# An antibody Fv against a Xenorhabdus DUF2622 protein

The site on this Xenorhabdus DUF2622 domain-containing protein posed a mixed chemical problem. Its strands and loops set aromatic rings and a proline beside basic side chains, so a binder had to cover nonpolar surface without stranding charges or backbone polar groups.

Target sequence: MASYLIRVELYGTGSDGYEKLHKRMTANQFSQSIRFPNGKWHRLPSGTYIGSSSMESIELAEKIRSMATPFSNKDPSIFVCTYSNWSASLYPEKQHTESGSGE

Starting Fv: VH: QVQLQQSGSELVRPGASVKLSCKASGYTFKNIFIHWVKQRPGQGLEWIGTIANGPLQIYYDEKFKNKATLTVDTSSSTAFMQLSSLTSEDSAVYFCTREYEYDDEVVPFAYWGQGTLVTVSA VL: QAVVTQESALTTSPGETVTLTCRSSTGAVTTSNYANWVQEKPDHFFTGLIGDTSLRFPGVPARFSGSLIGHKAALTITGAQTEDESVYFCALSRPNGIVFGGGTKLTVL

Structure prediction before any mutation:
């Protein structure tokens, strides 16, 4: 079981194609957000996902390609790597409390 | 009321392994999010790592990534930390601590276990 | 590699206001560090006080407040009481982990 970072680029599609990709990735337990060690979720850059898998990186990349191909006008770009030590500058998934009147 | 009950003290020899437990009550198992913290005598606190389920995510401080192994058994609402290849530097009190939840946010270090003393002695 | 620094000891009197600080070696402390404050009472009795810089956990007395002051996280006790004599730790979050300060021993005389 390894932690994977996945980057997908779709071609010839608008936000609708990416929305469909995100739903498919989420249904397969790949998240658009990473949880920091303090438990706070932060949004990954567009087309970027994380998840755990027992698959080797070659197998996972082919699975992701199969999931993404229907939403791309030409072969999508897929990059898959394991991660363990990472750093980030990312926006929190939830932004609130600065206004004090956020209802 | 959230409570964390840790396993009893351990007296172990150098080179051995020990598995510490932390049983949580007062919430459902699907939201386990546990930090482990080390305190040596006369010293401050060191964050060892964090384990969360839903999805499963495990984090280690670099100093502990080859020392500690974090696991969770959701059916028993119990988190575990195994310490391997014990040395005298591993003699300490080990705490588990969990989050407070508000407005779909997780805020760590709210609730603490009583600690487990591990003594590594030749 | 980050070092989180706290005053080693502070002394106050009942009824006084005291402020403990928490500084990072890597730069100013901001809301992105999600500062935590934890109280240690005798025999390793730990309780959380403050998280997310200023969120008071349930059951924590209102005299405890958290804030950012001058690039540091701060824990302020307004109207200190004798039972507040304890060791107080801060923790700062980073993407690669969480770092505790060395603790401040507060004496209330």

All structures and binding effects here were predicted by a model, and none is an experimental result. Numbering is sequential along each chain. Binder residues are marked HC (heavy chain) or LC (light chain), and unmarked residues are the target's. Each mutant was made from, and compared with, the best design so far, called the incumbent.

## The K40 side and the periphery

HC D103->S + LC Y34->Q + LC R94->E ranked worse, and the model could not place it reliably. LC Y34 had rested against K40, while LC R94 only grazed P37 and HC D103 had no stable contact. Losing the ring beside the lysine may have mattered, but the changes were not separated.

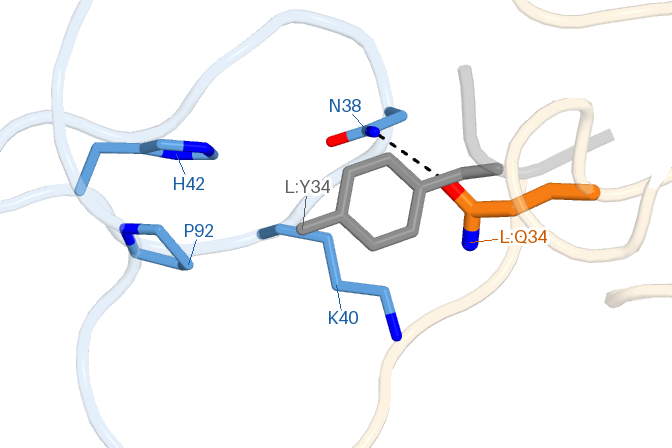
LC Y34->Q near N38, K40, H42 and P92, with the old side chain gray, the new one orange and target residues blue. These views use one predicted model apiece and draw its polar contacts as dashes; the text counts only contacts that most of the models share.

HC N31->D ranked about the same and was not kept. Neither side chain held a contact from this CDR-H1 position, so the added charge had no evident partner.

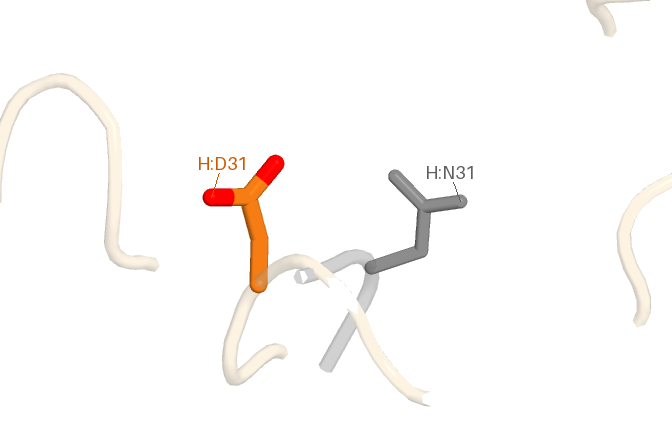
HC N31->D, with no target residue close enough to draw.

LC Y34->H + LC D52->S + LC N96->Y came out behind in the prediction, with no dependable pose. It altered both light-chain partners of K40, the tyrosine and the salt-bridging aspartate, and put a large ring where LC N96 had brushed P37, W86 and S87. Serine cannot balance a lysine's charge, which was one plausible cost.

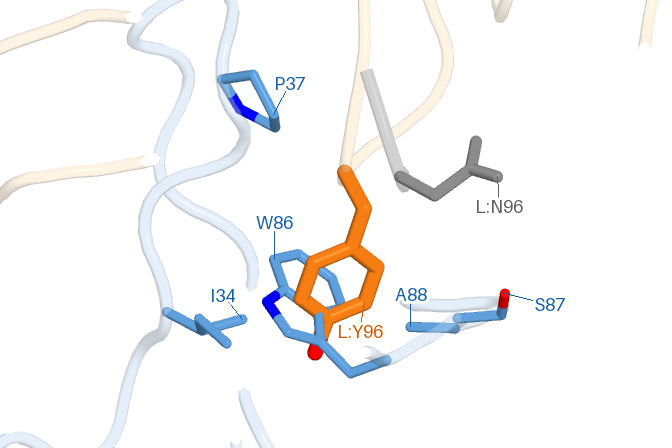
LC N96->Y laid onto the earlier pose, near P37, W86, S87 and A88.

For HC D104->E + HC P108->R + LC N96->F, the predicted effect was strongly negative. In CDR-H3, HC D104 had formed a salt bridge with K94 and HC P108 had lain against N38. All three replacements were larger and may have crowded the interface, though the pose was too uncertain to tell.

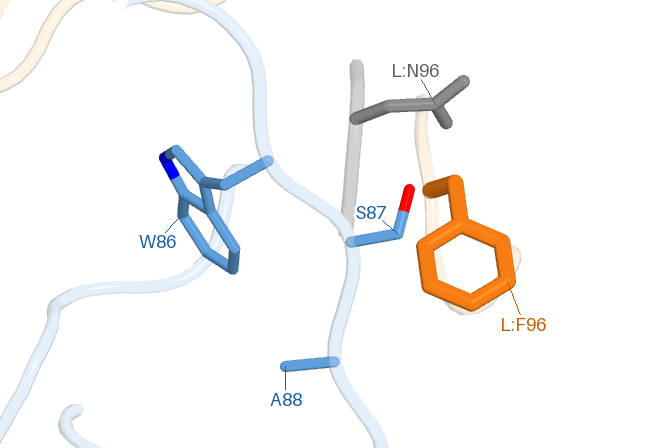
LC N96->F near W86, S87 and A88.

## CDR-H2 and the R35 strand

HC Q57->F + HC Y59->P + LC D52->E ranked worse and had no trustworthy pose. HC Q57 had leaned on R35, and LC D52 had paired with K40. HC Y59 had hydrogen-bonded to the R35 backbone while covering F36, P37 and W86. Proline offers neither that hydroxyl nor that reach, making it a likely contributor.

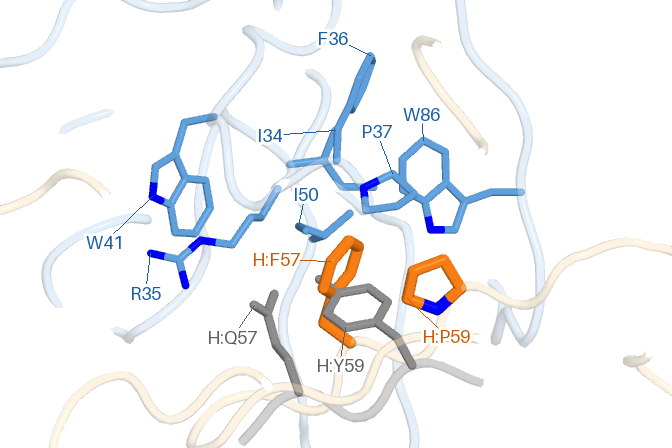
HC Q57->F and HC Y59->P near I34, R35, F36, P37 and W86.

The predicted effect of HC T50->Y was neutral, so the incumbent stayed. Where threonine had just grazed P37, tyrosine packed against F36 and P37 and bonded to the R35 backbone. However, the pose shifted and HC Y59 lost its own bond to that backbone, suggesting that contacts had been traded with little net gain.

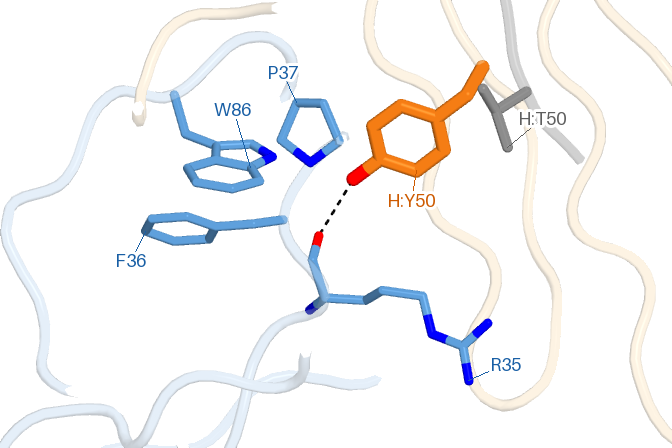
HC T50->Y near R35, F36, P37 and W86.

## CDR-L3, the W86 loop and nearby heavy-chain contacts

LC G97->Q ranked better and became the incumbent. Like the glycine, the glutamine hardly reached P37. The gains lay elsewhere: HC F33 and HC T50 settled against P37 and HC N31 hydrogen-bonded to R35, although HC F33 left N38. Replacing a flexible glycine may have steadied CDR-L3 and helped seat the heavy chain.

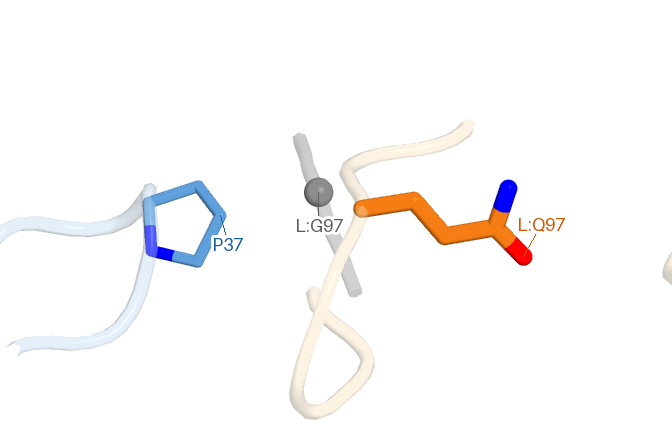
LC G97->Q near P37.

HC N31->D, tried on this new background, came out level in the prediction and was set aside. The aspartate lost the asparagine's hydrogen bond to R35, and a salt bridge between HC E99 and R35 also disappeared. These contacts apparently counted for little.

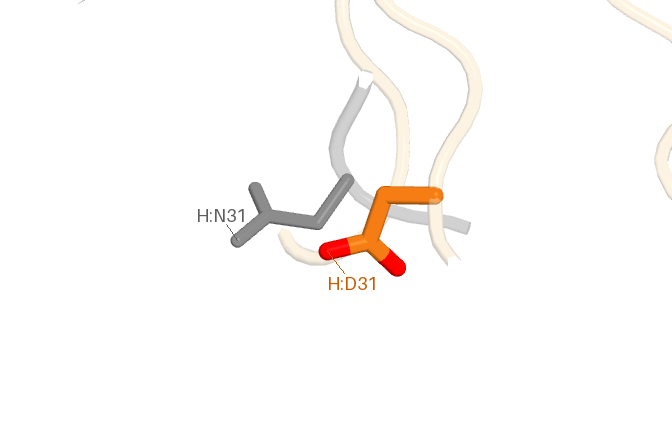
HC N31->D, with the old binder laid onto the new pose and no target residue close enough to draw.

LC P95->N had a negative predicted effect. The proline had packed against F36 and A88. Asparagine touched S87 and A88 and bonded to the A88 backbone, but it left F36, and HC F33 slipped off P37 and G39. The new hydrogen bond seemingly could not replace the proline's nonpolar contact or its restraint on the loop.

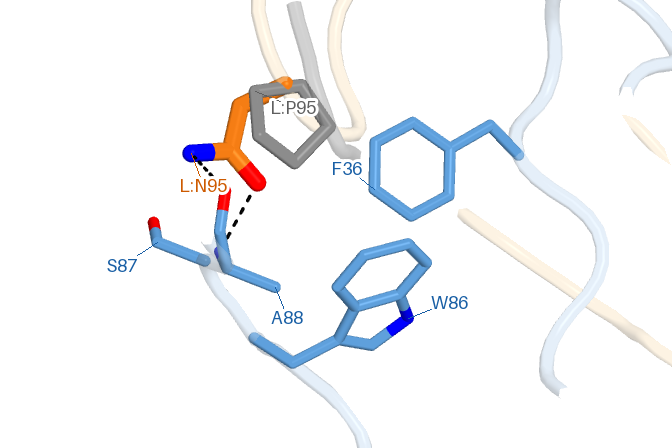
LC P95->N near F36, W86, S87 and A88.

HC N53->P + HC P108->L + LC N96->L ranked worse. LC L96 exchanged the asparagine's hydrogen bond to the W86 backbone for broader packing on F36, P37, W86 and S87. HC L108 still met N38, and HC position 53 stayed out of contact. The pose shifted, and HC F33 lost P37 and G39. Adding one proline and removing another may have reshaped the heavy-chain loops.

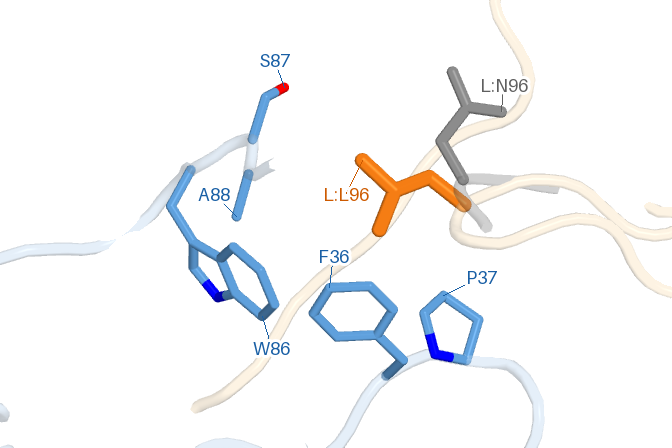
LC N96->L near F36, P37, W86, S87 and A88, with the old binder laid onto the new pose.

HC Q57->L + HC E105->D + LC N96->L came out ahead in the prediction and became the incumbent. In a shifted pose, HC position 57 moved from R35 to I34, I50, Y83 and W86, a largely hydrophobic patch well suited to leucine. HC D105 kept the salt bridge to K40 and also packed against it. LC L96 gave up the W86 backbone bond and lay on F36, S87 and A88. Better nonpolar packing was a plausible cause, but LC N96->L had also appeared in a losing mutant, and no change could be credited alone.

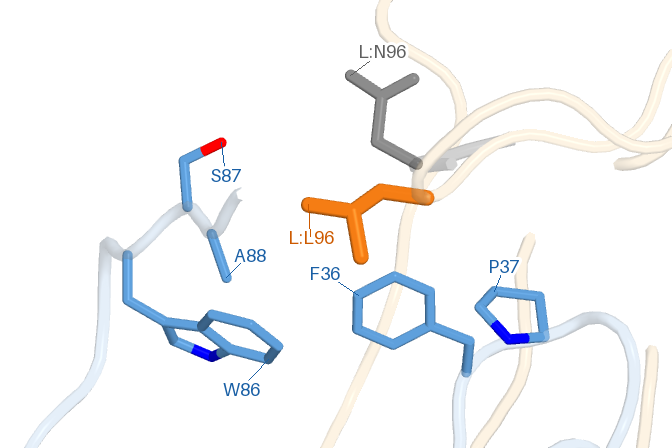
LC N96->L near F36, P37, W86, S87 and A88, with the old binder laid onto the new pose.

## The heavy chain around P37 and N38

HC T50->K + HC D105->G ranked far worse and adopted a different pose. The lysine lost the threonine's light touch on P37 and found no stable partner. Glycine only skimmed N38 and K40, without the aspartate's salt bridge. Adding a positive charge and removing a negative one probably suited this basic site poorly.

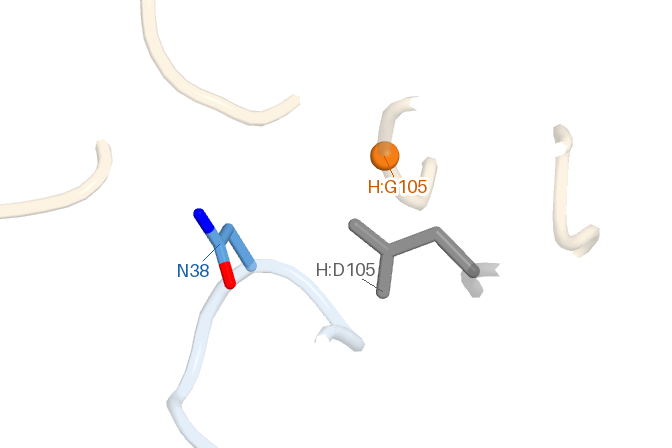
HC D105->G near N38, with the old binder laid onto the new pose.

HC Y59->L + HC V107->F fell far behind in the prediction, and its placement was uncertain. Leucine could not supply the tyrosine's hydrogen bond to the R35 backbone or its flat ring against P37 and W86. The bulky phenylalanine, replacing a valine that had just reached K40, may have added to the cost.

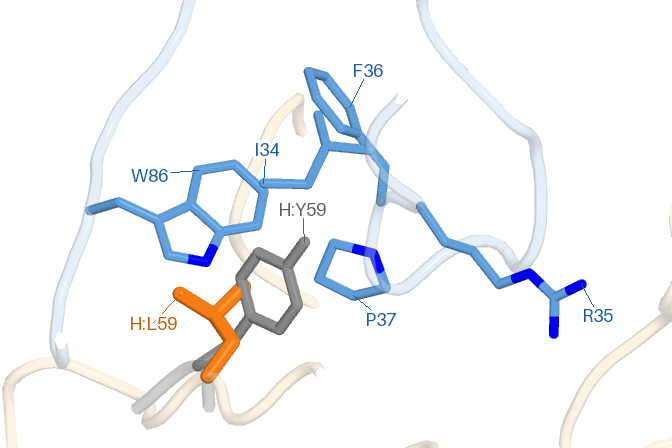
HC Y59->L near I34, R35, F36, P37 and W86.

The predicted effect of HC G54->K + HC Y102->E was positive, and this mutant became the incumbent. Neither original residue had held a contact. HC K54 only brushed W41, and HC E102 had no stable partner. HC H35 gained a hydrogen bond to the P37 backbone, while HC L57 left I50. The changed residues' own contacts did not explain the gain.

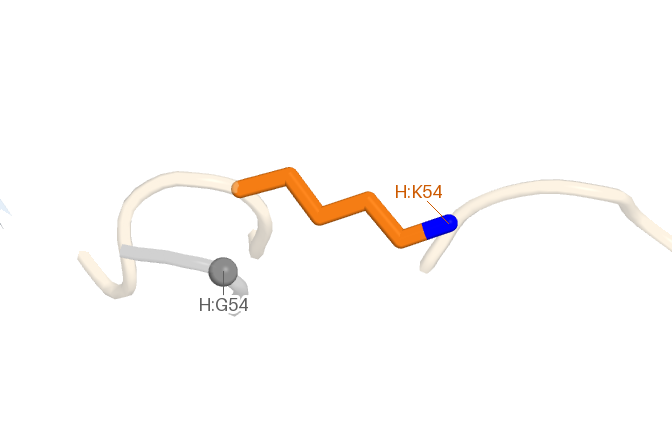
HC G54->K, with no target residue close enough to draw.

HC P108->R ranked far worse. The arginine kept the contact with N38 and bonded to the P37 backbone, but HC H35 lost its bond there and HC V106 came off G39. Since leucine at this position had also been part of a losing mutant, the compact, rigid proline probably helped hold CDR-H3 in shape.

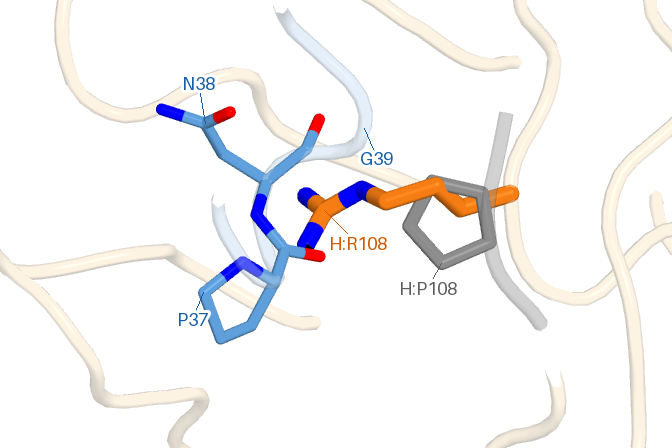
HC P108->R near P37, N38 and G39.

HC K54->V + HC Y59->S + HC V106->Y came out far behind in the prediction. HC V54 grazed Q29 instead of W41, and HC Y106 added N38 to the valine's contacts with R35 and G39. HC S59 retained none of the tyrosine's contacts with R35, P37 and W86. As the pose shifted, HC F33 and HC H35 both lost P37, suggesting that the packing around it had loosened.

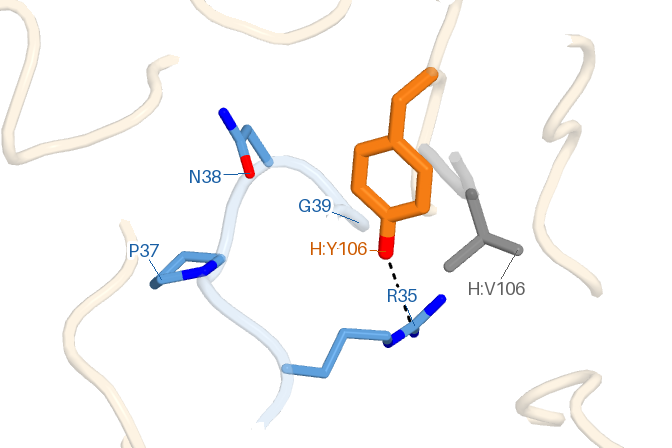
HC V106->Y near R35, P37, N38 and G39, with the old binder laid onto the new pose.

## The whole interface

The best design carried HC G54->K + HC Q57->L + HC Y102->E + HC E105->D + LC N96->L + LC G97->Q. It ranked far better than the start, and its interface was predicted with moderate confidence.

Final Fv: VH: QVQLQQSGSELVRPGASVKLSCKASGYTFKNIFIHWVKQRPGQGLEWIGTIANKPLLIYYDEKFKNKATLTVDTSSSTAFMQLSSLTSEDSAVYFCTREYEEDDDVVPFAYWGQGTLVTVSA VL: QAVVTQESALTTSPGETVTLTCRSSTGAVTTSNYANWVQEKPDHFFTGLIGDTSLRFPGVPARFSGSLIGHKAALTITGAQTEDESVYFCALSRPLQIVFGGGTKLTVL

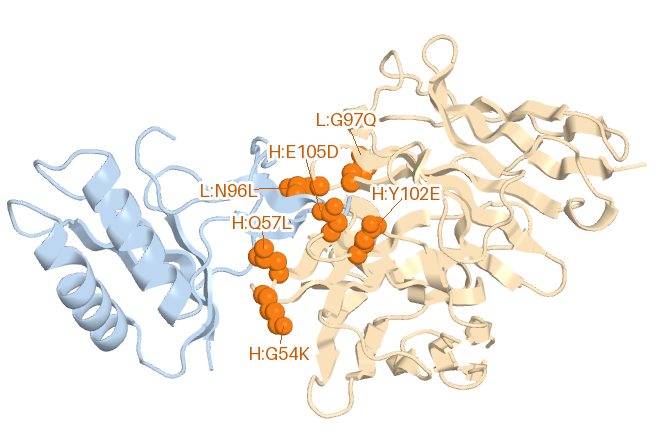
The final complex, with the target pale blue, the binder pale orange and side chains that differ from the start as orange spheres.

The predictions favored a binder that enclosed P37 with aromatic and nonpolar side chains: HC F33, HC W47, HC Y59 and LC I98. HC H35 and HC Y59 added hydrogen bonds to the backbone of P37 and R35. Every mutant lacking HC Y59 ranked worse, though each carried other changes.

On the flanks, the favored design placed leucine at HC 57 against I34, Y83 and W86, and at LC 96 against F36 and S87. K40 was met by the acid of LC D52 and the ring of LC Y34. Single changes supported proline at HC 108 and LC 95, and glutamine over glycine at LC 97.

The clearest thing to avoid was trading either proline for a polar residue, even one that gained a hydrogen bond. Combined changes also argued, less firmly, against removing the acids near K40 or placing a large ring at LC 96.